The target, a DUF1493 family protein from Pseudomonas: MSLKTAINLDLGCDGADAEQLMQELEELFVIDFIDYDAYRYFQPEGYDVFLKRRAKGRGDKIPLTIGMLYQAIKAKRWDTQELESL

The starting binder, a nanobody (VHH): DVQLQESGGGSVQAGGSLTLSCTASGLTYSLLAVGWYRQAPGKERELIATIIGRRAKVYKDSVQGRFIITRDNTGDNTKSTVTLQMNRLKPEDTAVYYCNTLDPYTEQETWGQGTRVTVSS

Predicted structure:
Amino acid sequence: MSLKTAINLDLGCDGADAEQLMQELEELFVIDFIDYDAYRYFQPEGYDVFLKRRAKGRGDKIPLTIGMLYQAIKAKRWDTQELESL
Amino acid sequence: DVQLQESGGGSVQAGGSLTLSCTASGLTYSLLAVGWYRQAPGKERELIATIIGRRAKVYKDSVQGRFIITRDNTGDNTKSTVTLQMNRLKPEDTAVYYCNTLDPYTEQETWGQGTRVTVSS
Repeated sequence: MSLKTAINLDLGCDGADAEQLMQELEELFVIDFIDYDAYRYFQPEGYDVFLKRRAKGRGDKIPLTIGMLYQAIKAKRWDTQELESL
Repeated sequence: DVQLQESGGGSVQAGGSLTLSCTASGLTYSLLAVGWYRQAPGKERELIATIIGRRAKVYKDSVQGRFIITRDNTGDNTKSTVTLQMNRLKPEDTAVYYCNTLDPYTEQETWGQGTRVTVSS
């Protein structure tokens, strides 16, 4: 694993597991997630399975890397522009 | 610095179970992701299970449903234990098993020394 490893694209963490993970991080590290948009990284719960089958799932999602998670923890906030420029 | 120590390896017959432990020290909040890798003789090291936080778990298809990764962060913030429960073991699971994490301060991988698992037919 590296700081560039994407939990969504490389490891296959999905939206349900990711939602629980982000809630855990918010609670444990007191992170401000007001700027966090899960749709940038994961399919929303209840996403049309028919469309996912045609579109092959996660092809258009932005990588959510381990480095982004560590930086958000250190900064105590999710800043989408700052984190995605890592 | 983060230090990792694996334990729990040994010999078992096919169909049996083993529990591996990875104990981390020198950690604070930043042991976010822990992976279990294995290396069979003559093969490259492969990632087989990952835990992110306490609940997000990802498995390689070859171990899905047989292996269970869990984390126990009870008590001391400077210590953490990650467990790999291995069930219905097959001879193909014979390998040296390593745990791995990323040190948030050095930004480098930290590996344990490995624990050997042998599964006999």

The site was mostly helical, with hydrophobic target residues such as L11, L21, F29, I66, Y70 and I73 alongside the charged D17, E24 and K74. It also took in the target's N-terminus, M1 to L3. Numbering runs sequentially along each chain, without an antibody scheme.

All three of the nanobody's binding loops took part at the outset. In CDR1, Y29 and L32 lay against the target's F29 and the helix around Y70. CDR2 covered the target's I7, L11, C13 and L21, while CDR3 spanned the N-terminus and Y70. Every structure and effect described here came from a computer model of the interface, not from measurement.

The first design carried P104L in CDR3 and ranked higher than the start, so it became the parent, the design on which further replacements were built. Proline had rested against the target's Y70 alone. Leucine also reached F29 and I73, and its backbone formed a hydrogen bond to the target's K74. The longer, branched side chain probably filled this hydrophobic patch more fully. Elsewhere, the binder's R54 gained a salt bridge to the target's E24.

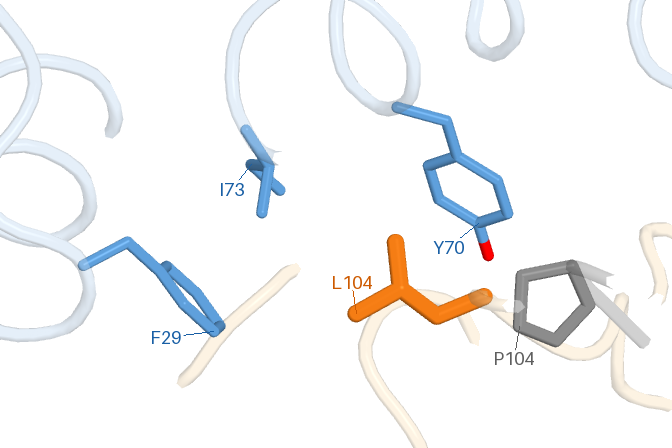
P104L beside the target's F29, Y70 and I73, with the old side chain in gray, the new one in orange and target residues in blue. Dashes in these pictures mark polar contacts in a single prediction; the text counts only contacts that most of the models share.

With G53K in CDR2, predicted binding was sharply reduced, and the parent stayed. Glycine had only grazed the target's L21 and E24, whereas lysine pressed against E24, L28 and F29. Side-on contact with E24 also passed from the binder's R54 to R55. Despite the nearby acid, a long, charged chain may have been costly to fit against hydrophobic residues.

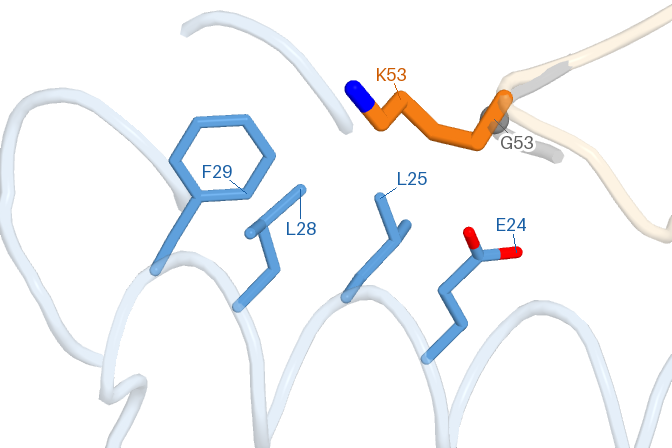
G53K with the target's E24, L25, L28 and F29.

A56S, in the same loop, ranked lower and was set aside. Alanine had sat against the target's L21, while serine made only faint contact with L21 and D17. Loosening that hydrophobic contact plausibly outweighed a new one between the binder's L104 and the target's K74.

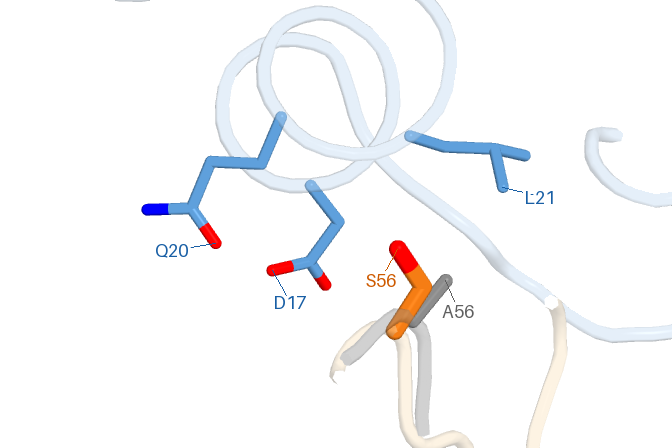
A56S near the target's D17, Q20 and L21.

The CDR3 replacement Y105L left predicted binding essentially unchanged and was not kept. Tyrosine and leucine each just brushed the target's K74, suggesting that this side chain contributed little.

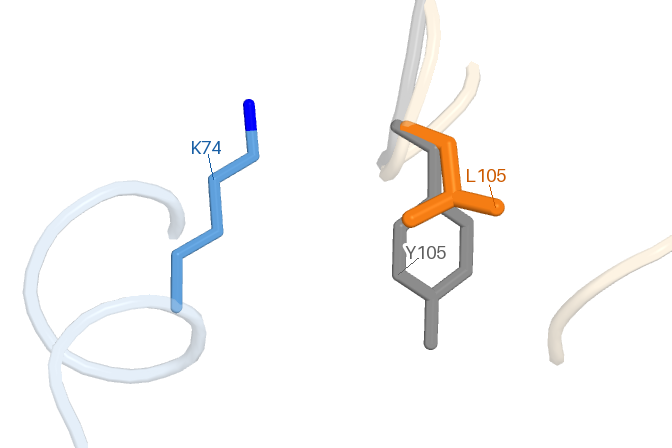
Y105L next to the target's K74.

L102F, also in CDR3, was predicted to be harmful, so leucine stayed. Phenylalanine preserved leucine's contacts with the target's S2, L3 and Y70 and added M1. However, the binder lost hydrogen bonds from L104 to the target's K74 and from E109 to the backbone of M1. The larger ring may have unsettled its neighbors.

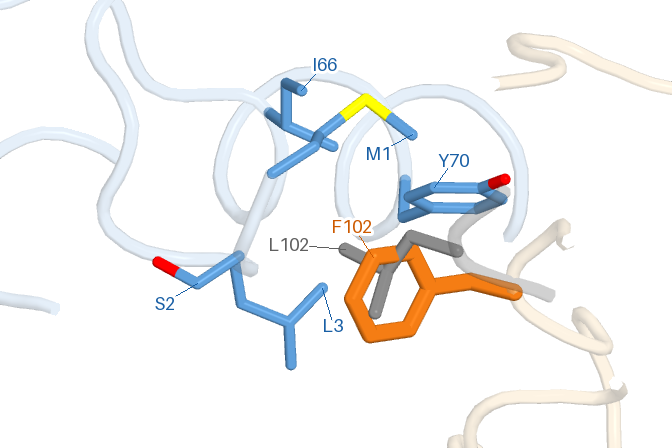
L102F among the target's M1, S2, L3, I66 and Y70.

G35S in CDR1 was predicted to be harmless but no help, and the parent kept glycine. Both residues lay at the very edge of contact with the target's M1, and the added hydroxyl found no partner on the target.

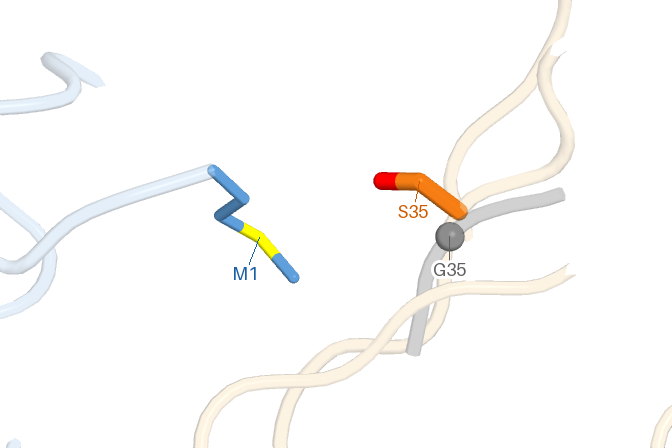
G35S beside the target's M1.

With A56I, the modelled interaction got weaker, and the design was dropped. Isoleucine extended alanine's contact with the target's L21 to C13 and D17. Meanwhile, the binder's I52 came away from the target's I7, and its V58 from C13. The extra bulk seemed to gain contacts at the expense of the rest of CDR2.

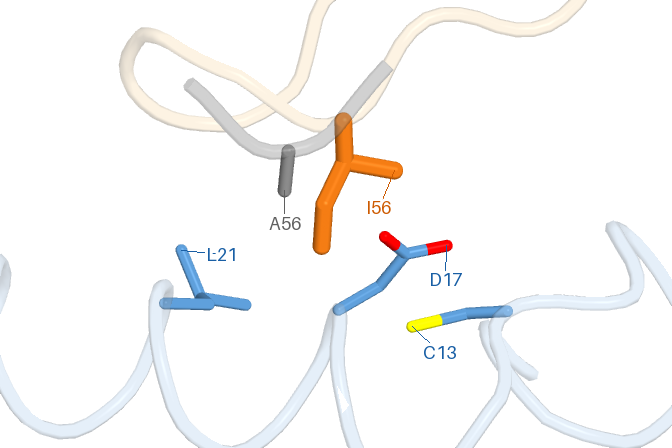
A56I with the target's C13, D17 and L21.

V58F, further along CDR2, improved predicted binding and joined P104L in the parent. Phenylalanine kept valine's contacts with the target's L11 and C13 and stretched to D17. Its broad, nonpolar face probably covered this surface better, enough to offset losses that included the salt bridge from the binder's R54 and the hydrogen bond from its E109. The backbone of the binder's R55 also gained a hydrogen bond to the target's E24.

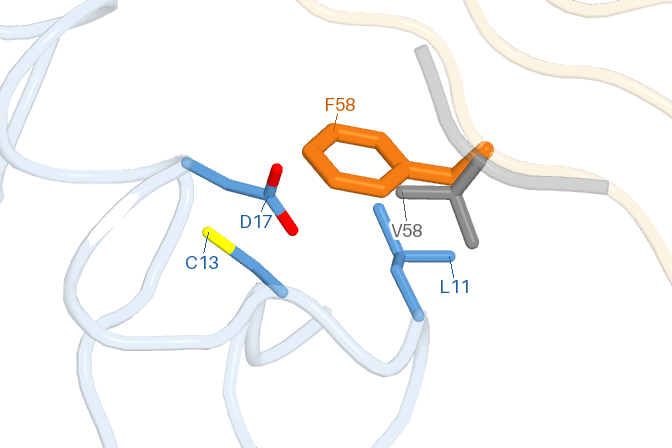
V58F against the target's L11, C13 and D17.

The design with D103G in CDR3 ranked about level with the parent and was not carried forward. Neither aspartate nor glycine did more than skim the target's Y70, so removing the charge apparently cost the interface little.

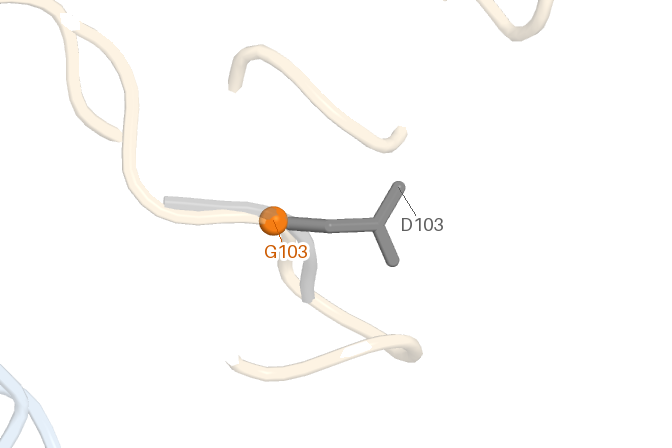
D103G, with no target residue close enough to be drawn.

F58Y reduced predicted binding, and phenylalanine remained. Tyrosine held on to the target's L11 but lost C13 and D17. The two rings differ only by a hydroxyl, which may have lacked room or been too polar for that spot.

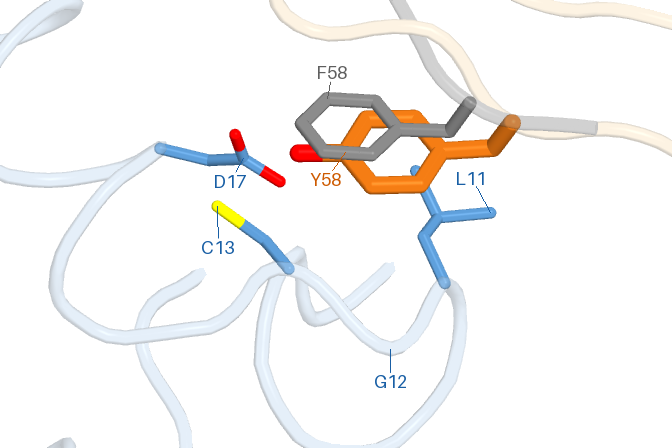
F58Y with the target's L11, G12, C13 and D17.

L104Y ranked lower than the parent and was discarded. Tyrosine met the same target residues as leucine, F29, Y70 and I73, so the contacts did not explain the difference.

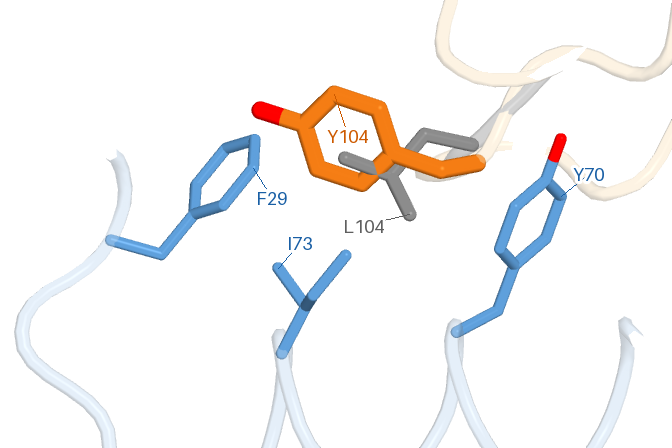
L104Y beside the target's F29, Y70 and I73.

In CDR1, A33I was predicted to be helpful and entered the parent. Alanine had touched only the target's M1, but isoleucine bridged M1, I66 and Y70, probably filling a hydrophobic space between the N-terminus and the helix. The binder's E109 regained its hydrogen bond to the M1 backbone, while its R55 lost the one to the target's E24.

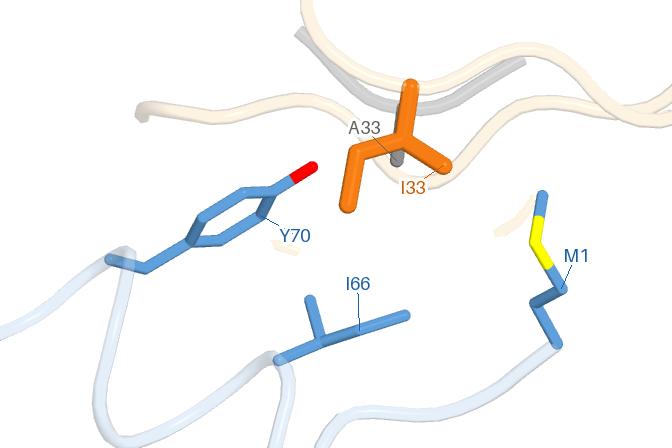
A33I among the target's M1, I66 and Y70.

The modelled interaction got much weaker with E107G in CDR3, and the parent stood. Glutamate had lain along the target's L3 and formed a salt bridge with K74. Glycine did neither, and scarcely reached Y70. The whole binder shifted, with its L32 and I33 both leaving the target's Y70, which suggested that glutamate had helped hold it in position.

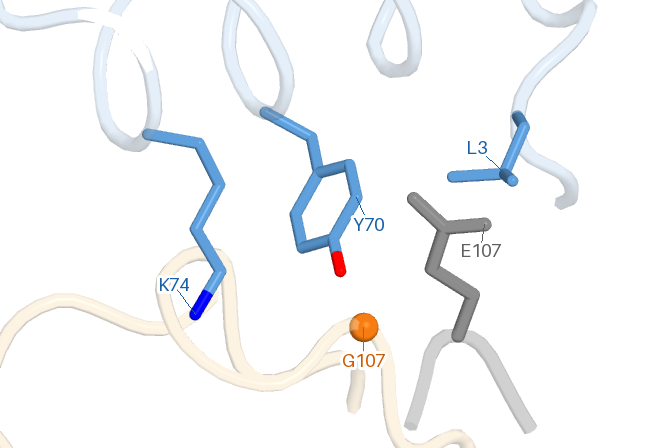
E107G near the target's L3, Y70 and K74.

A56P ranked lower and was not adopted. Proline retained alanine's contact with the target's L21 and added Q20, and the binder's Y29 picked up the target's L28 and F29. These gains did not account for the result, though proline's rigid backbone may have suited CDR2 poorly.

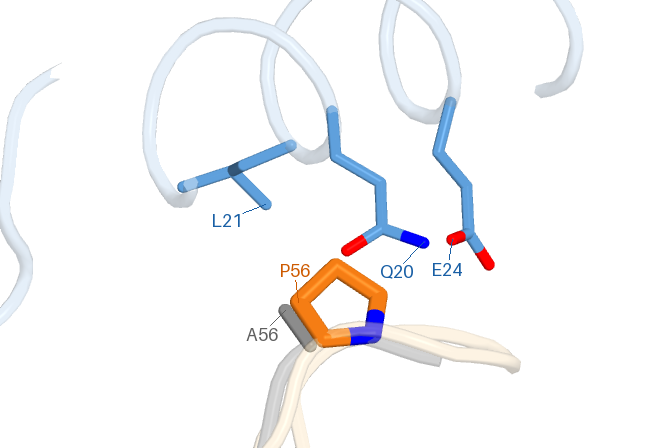
A56P with the target's Q20, L21 and E24.

E107P was predicted to be very harmful, so glutamate stayed. Proline touched the target's L3 and Y70 but could not form the salt bridge to K74, and the binder's L32, I33 and F58 each lost some contact. Since glycine and proline both removed the charge, that pairing was the likely common cause.

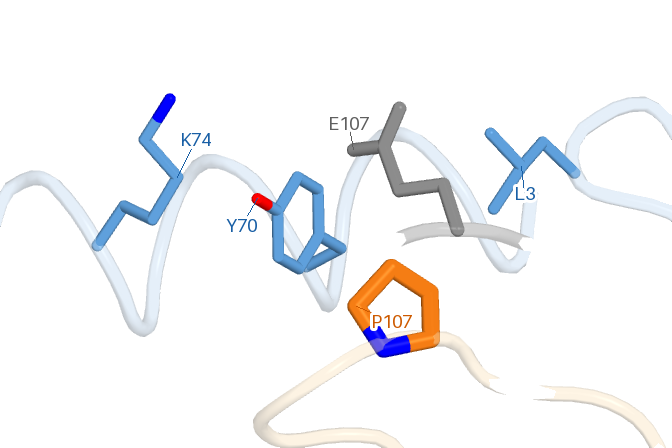
E107P near the target's L3, Y70 and K74.

A56S came up again, now on a parent carrying A33I/V58F/P104L, where it ranked higher and was kept. This time serine preserved alanine's contact with the target's L21. The binder's T50 settled against the target's L11, and its R55 gained contact and a backbone hydrogen bond with E24, although its L32 left Y70. The intervening replacements may have seated the loop so that serine fitted, but neither could be credited alone.

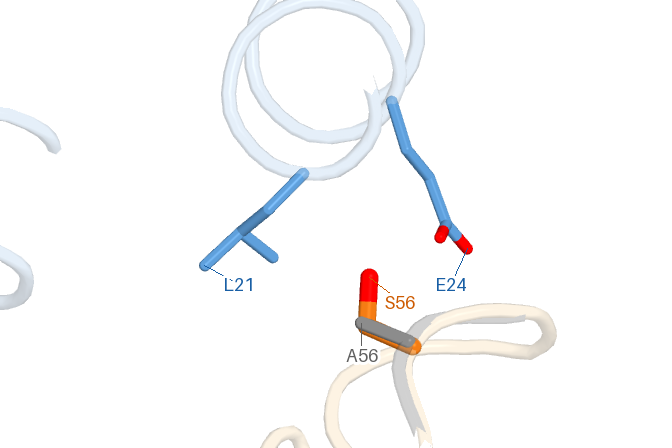
A56S beside the target's L21 and E24.

L104P, a return to the starting residue, greatly reduced predicted binding and was rejected. Proline kept the target's Y70 and the backbone hydrogen bond to K74 but gave up F29 and I73. The binder's R55 also lost a salt bridge to the target's E27. Because the K74 bond survived, leucine's advantage probably lay in its hydrophobic reach.

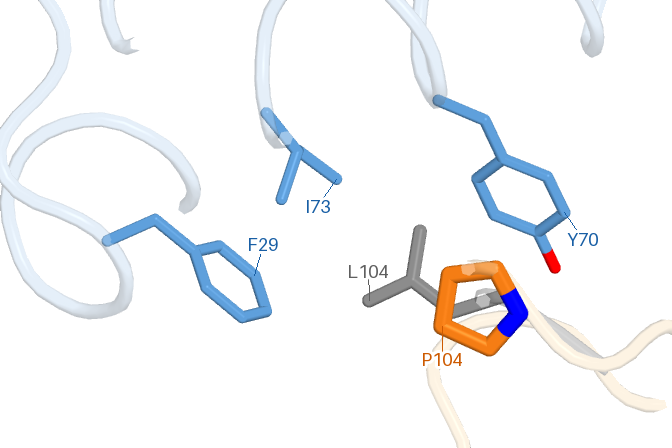
L104P with the target's F29, Y70 and I73.

The best design overall was A33I/A56S/V58F/P104L, which ranked far higher than the start and had a confidently predicted interface.

Its sequence: DVQLQESGGGSVQAGGSLTLSCTASGLTYSLLIVGWYRQAPGKERELIATIIGRRSKFYKDSVQGRFIITRDNTGDNTKSTVTLQMNRLKPEDTAVYYCNTLDLYTEQETWGQGTRVTVSS

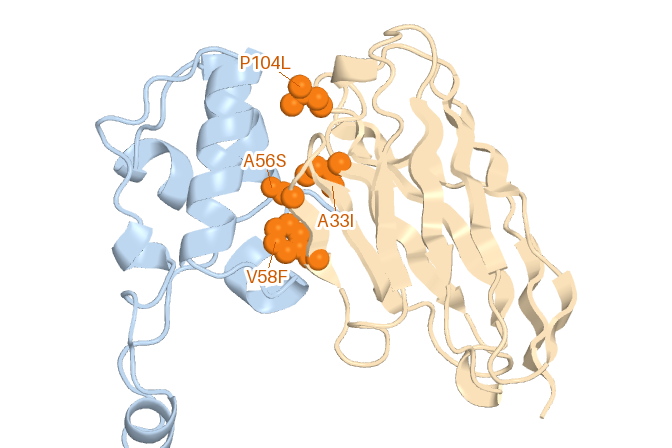
The whole final complex, with the target in pale blue, the binder in pale orange and the side chains that differ from the start as orange spheres.

Against this target, the predictions favored nonpolar side chains sized to their patches. On the binder, that meant isoleucine at 33 for the target's M1, I66 and Y70, phenylalanine at 58 for L11, C13 and D17, and leucine at 104 for F29, Y70 and I73. They also favored keeping leucine at 102, between the target's N-terminus and Y70, and glutamate at 107, paired with K74. Around these, the binder's Y37, N100 and E109 hydrogen-bonded to the backbone of the target's M1, while its R54 and R55 engaged the acidic patch of E24 and E27.

In CDR2, the predictions preferred small residues at two positions: glycine at 53, and alanine or serine at 56, depending on the rest of the binder. The replacements tried at 35, 103 and 105 made little difference. Those to avoid were lysine at 53, isoleucine or proline at 56, tyrosine at 58, phenylalanine at 102, tyrosine or proline at 104, and glycine or proline in place of the acid at 107.